User: I have a 70-residue minibinder designed against a PIN domain-containing protein from Euryarchaeota.

Target sequence: MKVYLDVCCLCRPFDESLDNRIFLEAEAVLAILAKCRDRWELVISEVISHELNAINSIDKREKTLSFLSLAREHVTLTPDIIRLAESFWYNGVDTYDSLHYACALSTGASFVTVDDSLIKKIMTLPGDQIYTAYNPVPWFMEHDHE

Starting design: MTLKEILEEAKKLRKTKSVKEVKKWAAEKAKDKDSQSQIILWEFLSVLENTPPDDDEALEELIKENVENQ

Co-folded model of the target and the binder:
Amino acid sequence: MKVYLDVCCLCRPFDESLDNRIFLEAEAVLAILAKCRDRWELVISEVISHELNAINSIDKREKTLSFLSLAREHVTLTPDIIRLAESFWYNGVDTYDSLHYACALSTGASFVTVDDSLIKKIMTLPGDQIYTAYNPVPWFMEHDHE
Amino acid sequence: MTLKEILEEAKKLRKTKSVKEVKKWAAEKAKDKDSQSQIILWEFLSVLENTPPDDDEALEELIKENVENQ
Repeated sequence: MKVYLDVCCLCRPFDESLDNRIFLEAEAVLAILAKCRDRWELVISEVISHELNAINSIDKREKTLSFLSLAREHVTLTPDIIRLAESFWYNGVDTYDSLHYACALSTGASFVTVDDSLIKKIMTLPGDQIYTAYNPVPWFMEHDHE
Repeated sequence: MTLKEILEEAKKLRKTKSVKEVKKWAAEKAKDKDSQSQIILWEFLSVLENTPPDDDEALEELIKENVENQ
């Protein structure tokens, strides 16, 4: 099982909030990362690394970067990945999110994000392929038992 | 064109062109740049599409952080 978490997901454990949804998402992300030590494969990319290194809070940046040591696969951008990302932003996926999603698809990883708008946009992409994206909570619950 | 020149011109072009037109123009101009330049461009275009055309502050910070400070 391969999983690609966007930066908002990776940061969720360090987001302070009284919101129950944010709390549950943070717990799901930590549980997913725990599974990535053994059964599951964390996929990251140059895009994740660049975005994490731009985080202003030194504490948050260092804690979030530490999760990257779990990665079994590191995606480097290629012309094919960029062309794939271009097809998504032509169909309404935000520019930076298109790059993340193309990286995830290039490896066969499940794309996991806390952004509901992004999930909706991906789920409505046209073509013969079925495009999927997941919130970490229902994705973990579906796959926890294998 | 250098990556800096592409970013600066994209910032100007969005004053009179649609976001789609600016993104297409910039992608073509940067098509042979390395992967790091591509990431910087795509980050820049993401901010461009999500900020008003009369507010360049975030775009100027990105150019300073990613191009002028290497």

How does the binder sit?

Reply: Every structure and binding outcome here is computed; nothing has been measured.

The binder lays its third helix across a mostly helical site. Its Trp42 nestles among the target's Ala85, Glu86, Trp89, Thr95 and Leu99, while its Ile39 meets the target's Glu46, Val47, His50 and Leu77. Along the same helix, Ser35 hydrogen-bonds to target Glu46, Gln38 rests on target Ile82, and Glu43 hydrogen-bonds to target His50 and lies against target Tyr96. Binder Glu49 hydrogen-bonds to target Thr95, close to the like charge of target Asp94. From the second helix, Lys23 reaches the target's Trp89 and Thr95.

User: If K20M and E43Q are made together, does predicted binding suffer?

Reply: No, it is predicted to improve. In the second helix, Lys20 has no lasting contact, whereas Met20 lies against target Tyr90, and binder Ala27 now meets target Trp89. Gln43 stays on target Tyr96 but gives up the hydrogen bond to His50. Methionine suits an aromatic face, and removing a negative charge may suit this acidic site, but neither mutation can be credited separately. This variant becomes the incumbent, the best design so far, on which further mutations are made.

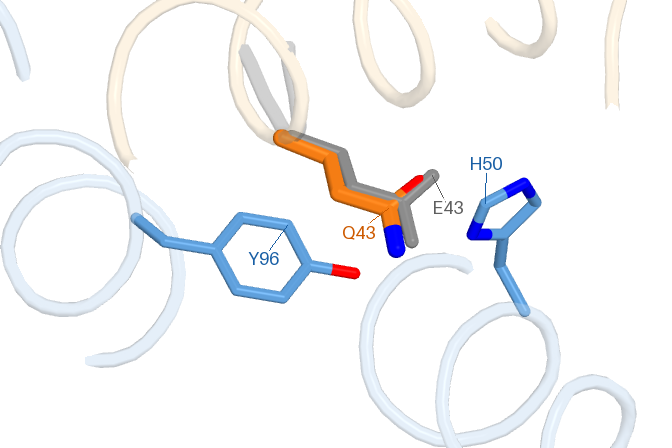
E43Q beside target His50 and Tyr96, with the old side chain gray, the new one orange and target residues blue. Only one of the repeated predictions is pictured each time, with dashes for its possible hydrogen bonds; the description keeps to bonds found in a majority of the models.

User: Are A27I and Q38E worth keeping for binding?

Reply: No, predicted binding declines sharply. Ile27 still touches target Trp89 and Glu38 still touches target Ile82, but binder Glu49 loses its hydrogen bond to the backbone of target Thr95. Extra bulk or extra negative charge may shift the binder; the contacts do not settle which.

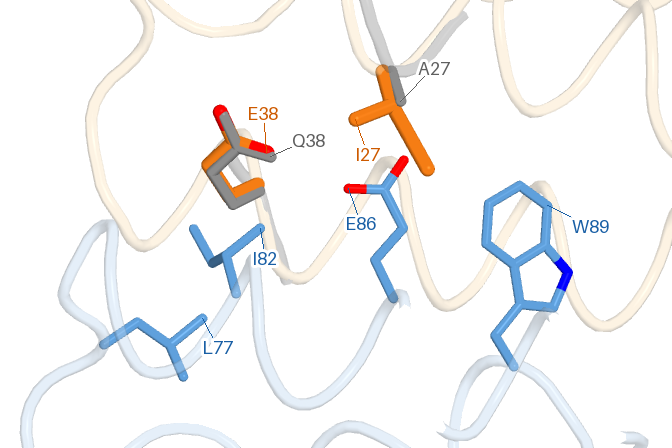
A27I and Q38E with target Leu77, Ile82, Glu86 and Trp89.

User: Does N50R make the binder stick better?

Reply: No, it makes predicted binding worse. Asn50, in the third helix, grazes target Asp94, while Arg50 finds no stable partner. An opposite charge nearby evidently does not guarantee a salt bridge.

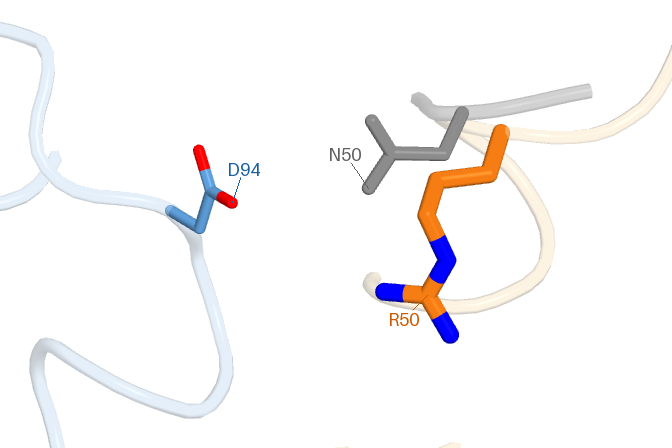
N50R near target Asp94.

User: Do K23D and N66F disrupt association with the target?

Reply: Yes, severely in the prediction, which no longer places the binder reliably. Binder Lys23 lies along target Trp89 and hydrogen-bonds to Thr95, a reach that short, acidic aspartate probably cannot match. Asn66, in the fourth helix, only brushes target His50. That makes K23D the likelier cause, though it is not isolated.

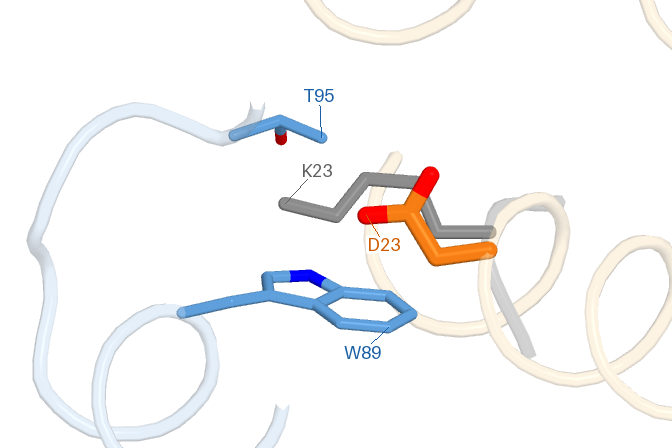
K23D overlaid on the incumbent's pose, with target Trp89 and Thr95.

User: Would binding suffer with M20R?

Reply: Yes, it is expected to suffer. Arg20 keeps methionine's contact with target Tyr90 and even adds a hydrogen bond to its backbone. The contacts do not explain the decline, though an uncharged side chain may suit that ring better.

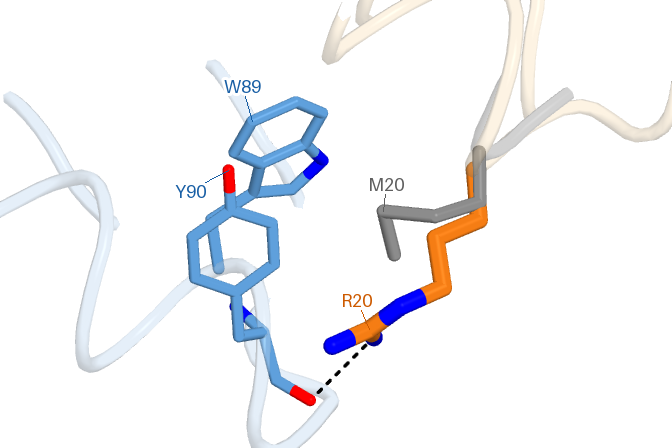
M20R with target Trp89 and Tyr90.

User: Would K24I with N50R be worth adopting?

Reply: No, modelled binding falls steeply, and no dependable pose emerges. In the incumbent, second-helix Lys24 leans on target Tyr90 and Asn50 skims target Asp94. N50R alone does less harm, which suggests that branched isoleucine adds to the damage, at least in this pairing.

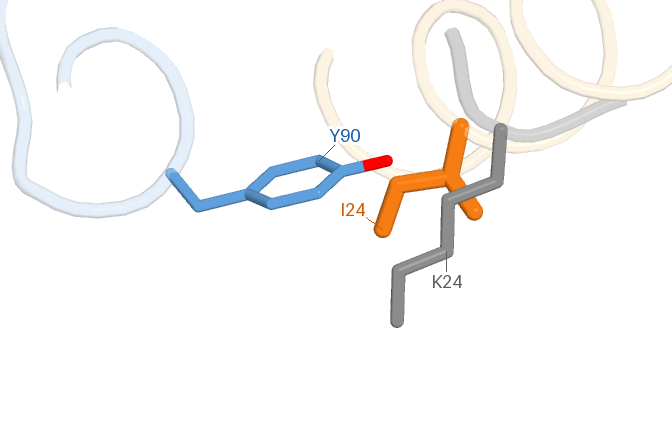
K24I beside target Tyr90.

User: Do K24M and W42N give a tighter hold on the target?

Reply: No, the predicted hold is far weaker, with the binder's position uncertain. Methionine could plausibly replace Lys24 against target Tyr90, but small, polar asparagine can hardly fill Trp42's pocket between target Trp89 and Leu99. W42N is the main suspect, although the pair cannot prove it.

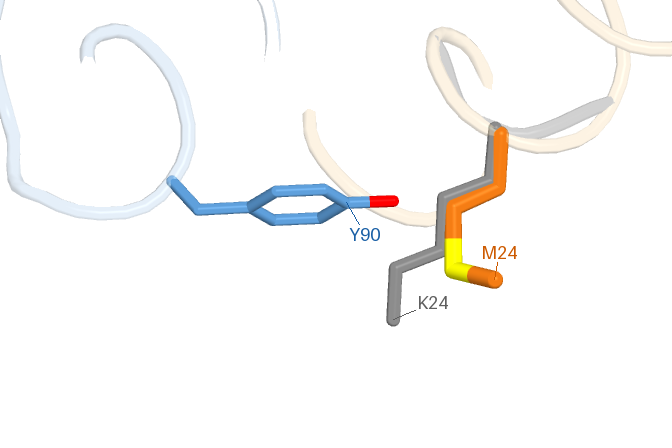
K24M overlaid on the incumbent's pose, beside target Tyr90.

User: Does S46V disturb the association?

Reply: Yes, predicted association is badly disrupted, leaving no trustworthy pose. Ser46, one turn beyond Trp42, only lightly touches target Thr95 and Tyr96. Valine removes a hydroxyl and adds branching, so this spot may need something small or polar. A faint contact does not mean a position is free to change.

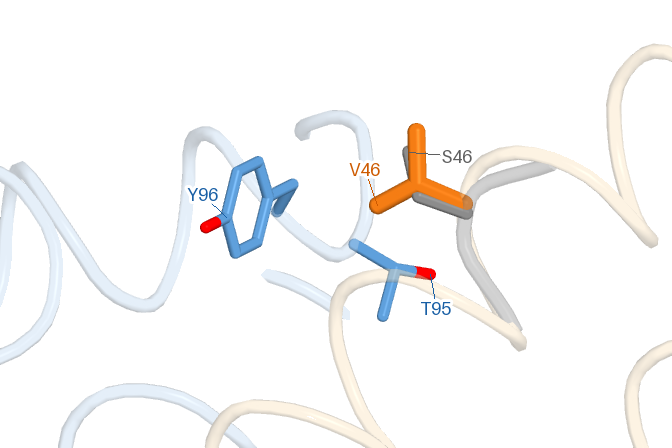
S46V overlaid on the incumbent's pose, with target Thr95 and Tyr96.

User: If K23F and W42F are made, does binding suffer?

Reply: Yes, heavily in the model, and the binder has no convincing placement. Phenylalanine cannot make Lys23's hydrogen bond to target Thr95, and it offers less ring surface than Trp42 to the pocket. Either loss could matter, and both positions border target Trp89.

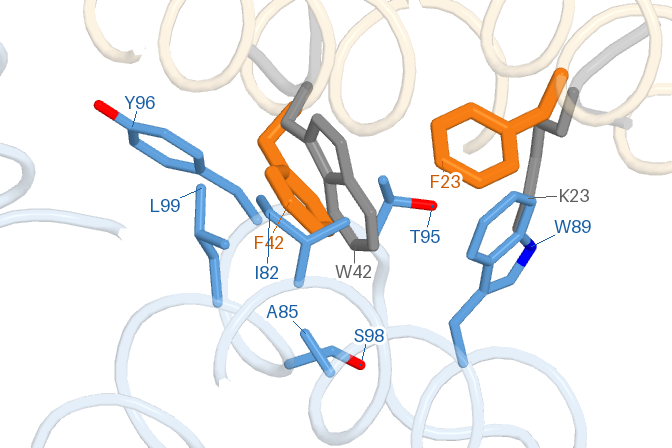
W42F and K23F overlaid on the incumbent's pose, among target residues including Ala85, Trp89, Thr95 and Leu99.

User: Are M20Q and I39T worth keeping?

Reply: No, computed binding drops greatly, and the pose becomes unreliable. Both mutations put polar groups where the incumbent uses hydrophobic ones: Met20 on target Tyr90, and Ile39 against target Val47, Leu77 and their neighbours. Poorer packing is a reasonable inference, but the blame cannot be divided.

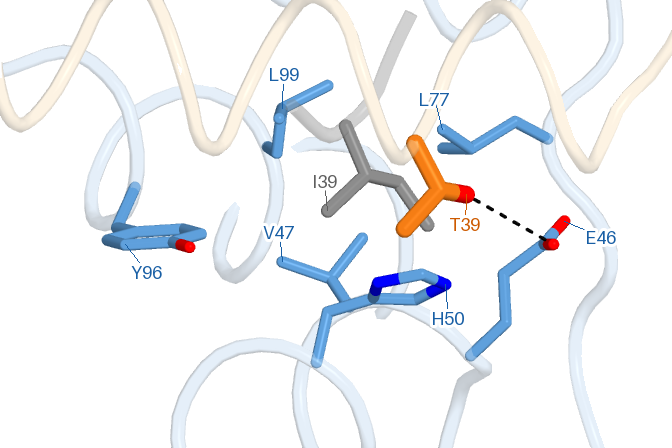
I39T among target Glu46, Val47, His50, Leu77, Tyr96 and Leu99.

User: Do K24R and S46R help the binder stick?

Reply: No, they make predicted binding much worse, with no settled pose. Arg24 keeps the charge of the lysine beside target Tyr90, whereas Arg46 is far larger than the serine next to target Thr95 and Tyr96. Crowding at binder position 46 would fit the valine result, though K24R may contribute.

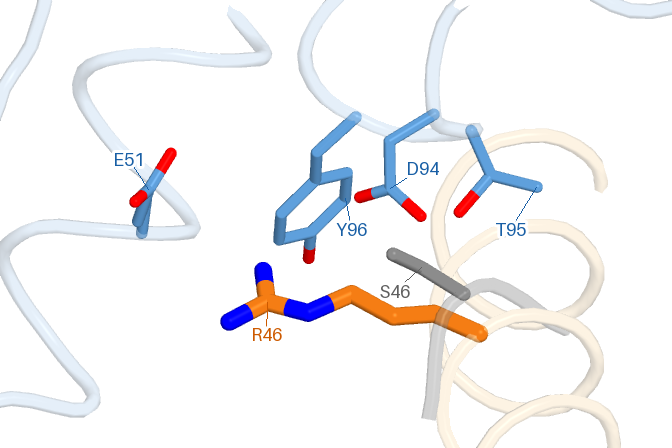
S46R with target Glu51, Asp94, Thr95 and Tyr96.

User: Does I40D disrupt the association?

Reply: Yes, the predicted disruption is large. Third-helix Ile40 hardly reaches target His50, while Asp40 hydrogen-bonds to it. Binder Leu45 and Ser46 also gain packing on target Trp89 and Thr95, respectively. However, binder Lys23 loses its hydrogen bond to Thr95, and Ala27 leaves Trp89. The binder seems to shift at the second helix's expense, perhaps because isoleucine supports its own fold.

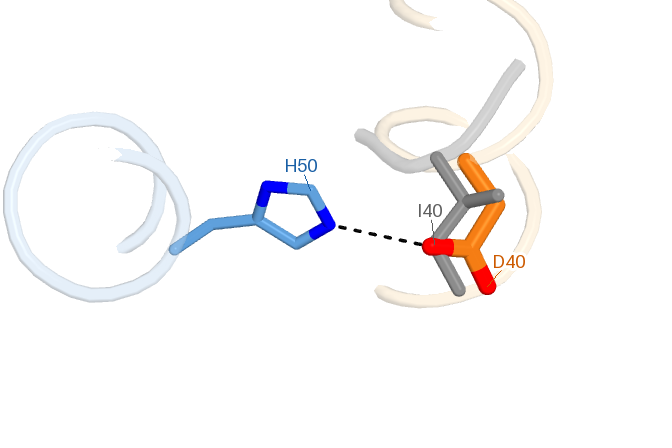
I40D beside target His50.

User: Would Q43L hurt binding?

Reply: Yes, it is predicted to hurt a great deal, and the binder's placement becomes doubtful. Gln43 lies against target Tyr96, which might seem to invite leucine. Yet both glutamate and glutamine support a pose here, suggesting that a polar tip or a slimmer shape is needed near target His50.

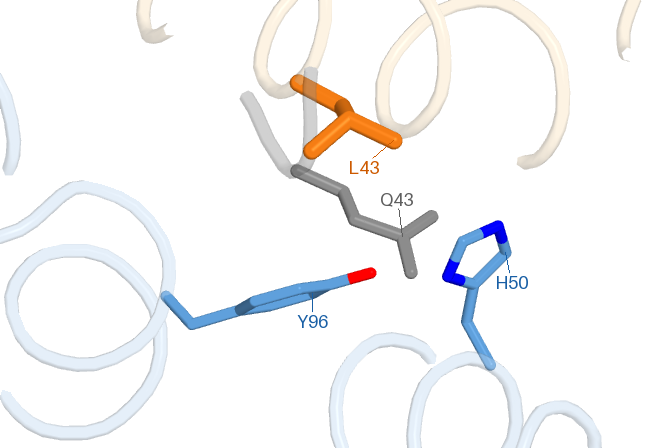
Q43L with target His50 and Tyr96.

User: If I39Q and L45A are adopted, are they worth retaining?

Reply: No, expected binding declines steeply, without a credible pose. Gln39 brings an amide to Ile39's hydrophobic contacts with target Val47 and Leu77. Leu45 only grazes target Thr95, though shrinking it could loosen the binder's core. Both polar replacements of Ile39 fare badly, but each comes with a second mutation.

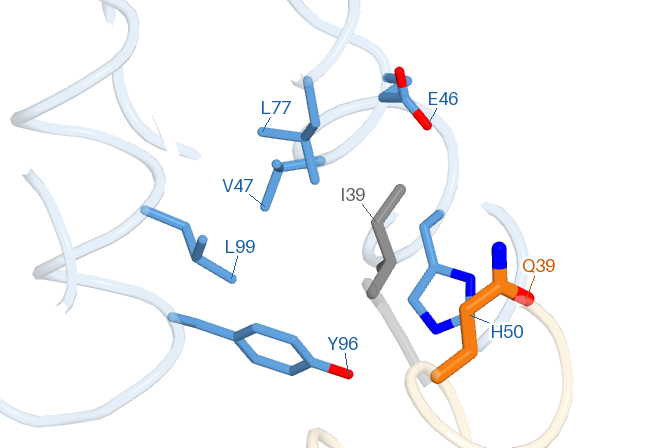
I39Q among target Glu46, Val47, His50, Leu77, Tyr96 and Leu99.

User: Does N50Q make the binder stick better?

Reply: No, predicted binding is worse. Gln50 loses asparagine's light touch on target Asp94, and binder Ala27 comes off target Trp89. Like arginine, glutamine is longer than asparagine, so a short side chain may fit best.

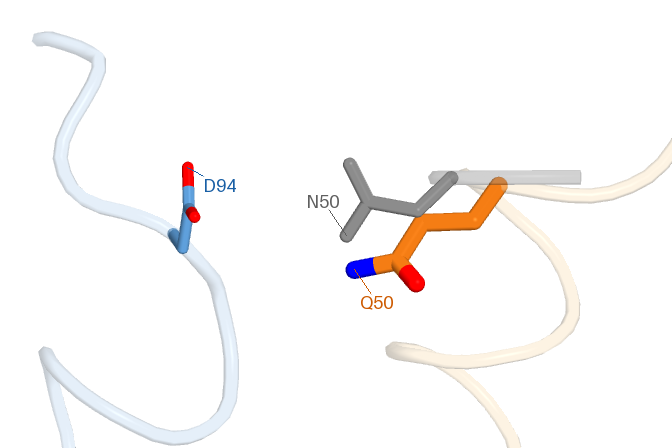
N50Q near target Asp94.

User: Does M20V disrupt the association?

Reply: Yes, association weakens in the prediction. Val20 does not sustain methionine's contact with target Tyr90, and binder Ala27 again loses target Trp89. Taken with arginine's result, this suggests the position needs both reach and a nonpolar character.

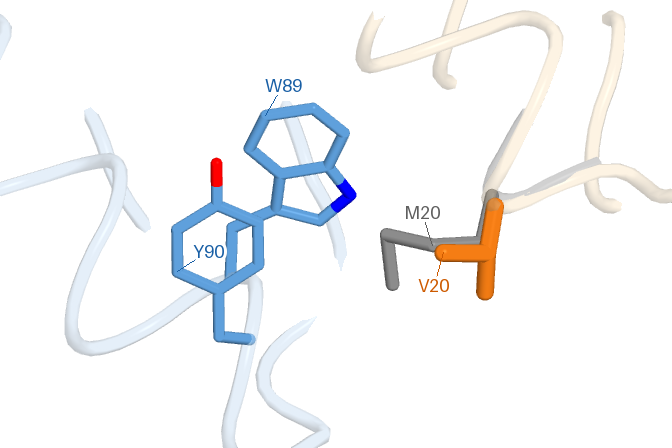
M20V with target Trp89 and Tyr90.

User: If K24E is made, does binding suffer?

Reply: No, it is predicted to improve. Glu24 keeps lysine's packing against target Tyr90 and adds a hydrogen bond to it. A carboxylate is a good acceptor for a tyrosine hydroxyl, which may explain the gain. This variant becomes the incumbent.

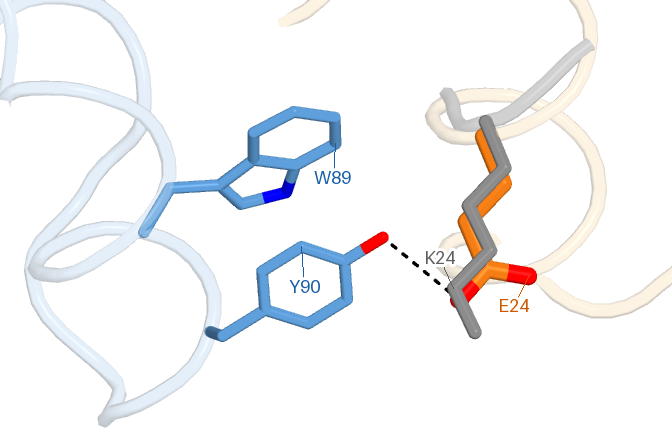
K24E with target Trp89 and Tyr90.

User: Which design comes out best overall?

Reply: The one carrying K20M, K24E and E43Q. Its predicted binding is far better than the starting design's, and its interface is modelled with confidence.

Final design: MTLKEILEEAKKLRKTKSVMEVKEWAAEKAKDKDSQSQIILWQFLSVLENTPPDDDEALEELIKENVENQ

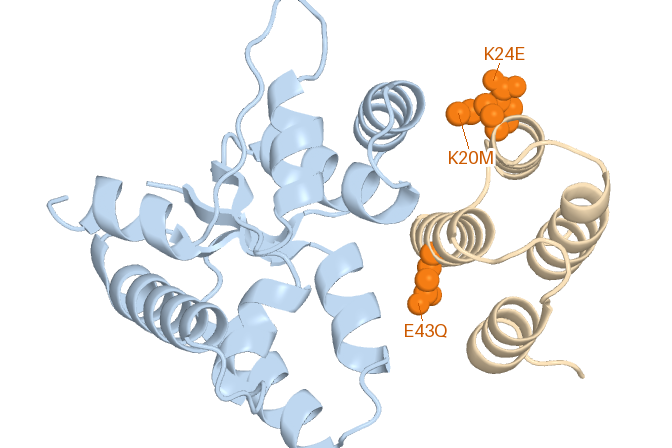
The final complex, with the target pale blue, the binder pale orange and side chains that differ from the start as orange spheres.

User: So what does this target want from a binder?

Reply: The predictions favor a third helix anchored by a large aromatic, Trp42, in the pocket by target Trp89 and Leu99, and by hydrophobic Ile39 against target Val47 and Leu77. That rests on their contacts and on paired mutations. Around them, the favored side chains are polar: Ser35 bonding to target Glu46, Gln38 on target Ile82, Gln43 on target Tyr96, and Glu49 bonding to target Thr95. Small Ser46 and short Asn50 both hydrogen-bond to target Asp94 in the final model.

On the second helix, the predictions favor covering target Trp89 and Tyr90 with long, nonpolar Met20, small Ala27, a Lys23 that also reaches target Thr95, and a hydrogen-bond acceptor, Glu24.

They disfavor added bulk at binder position 46, longer side chains at 50, leucine at 43, aspartate at 40, valine or arginine at 20 and, less certainly, smaller or polar substitutes for the two anchors. An added hydrogen bond is not enough by itself: Arg20 and Asp40 each make one, yet predicted binding declines with both.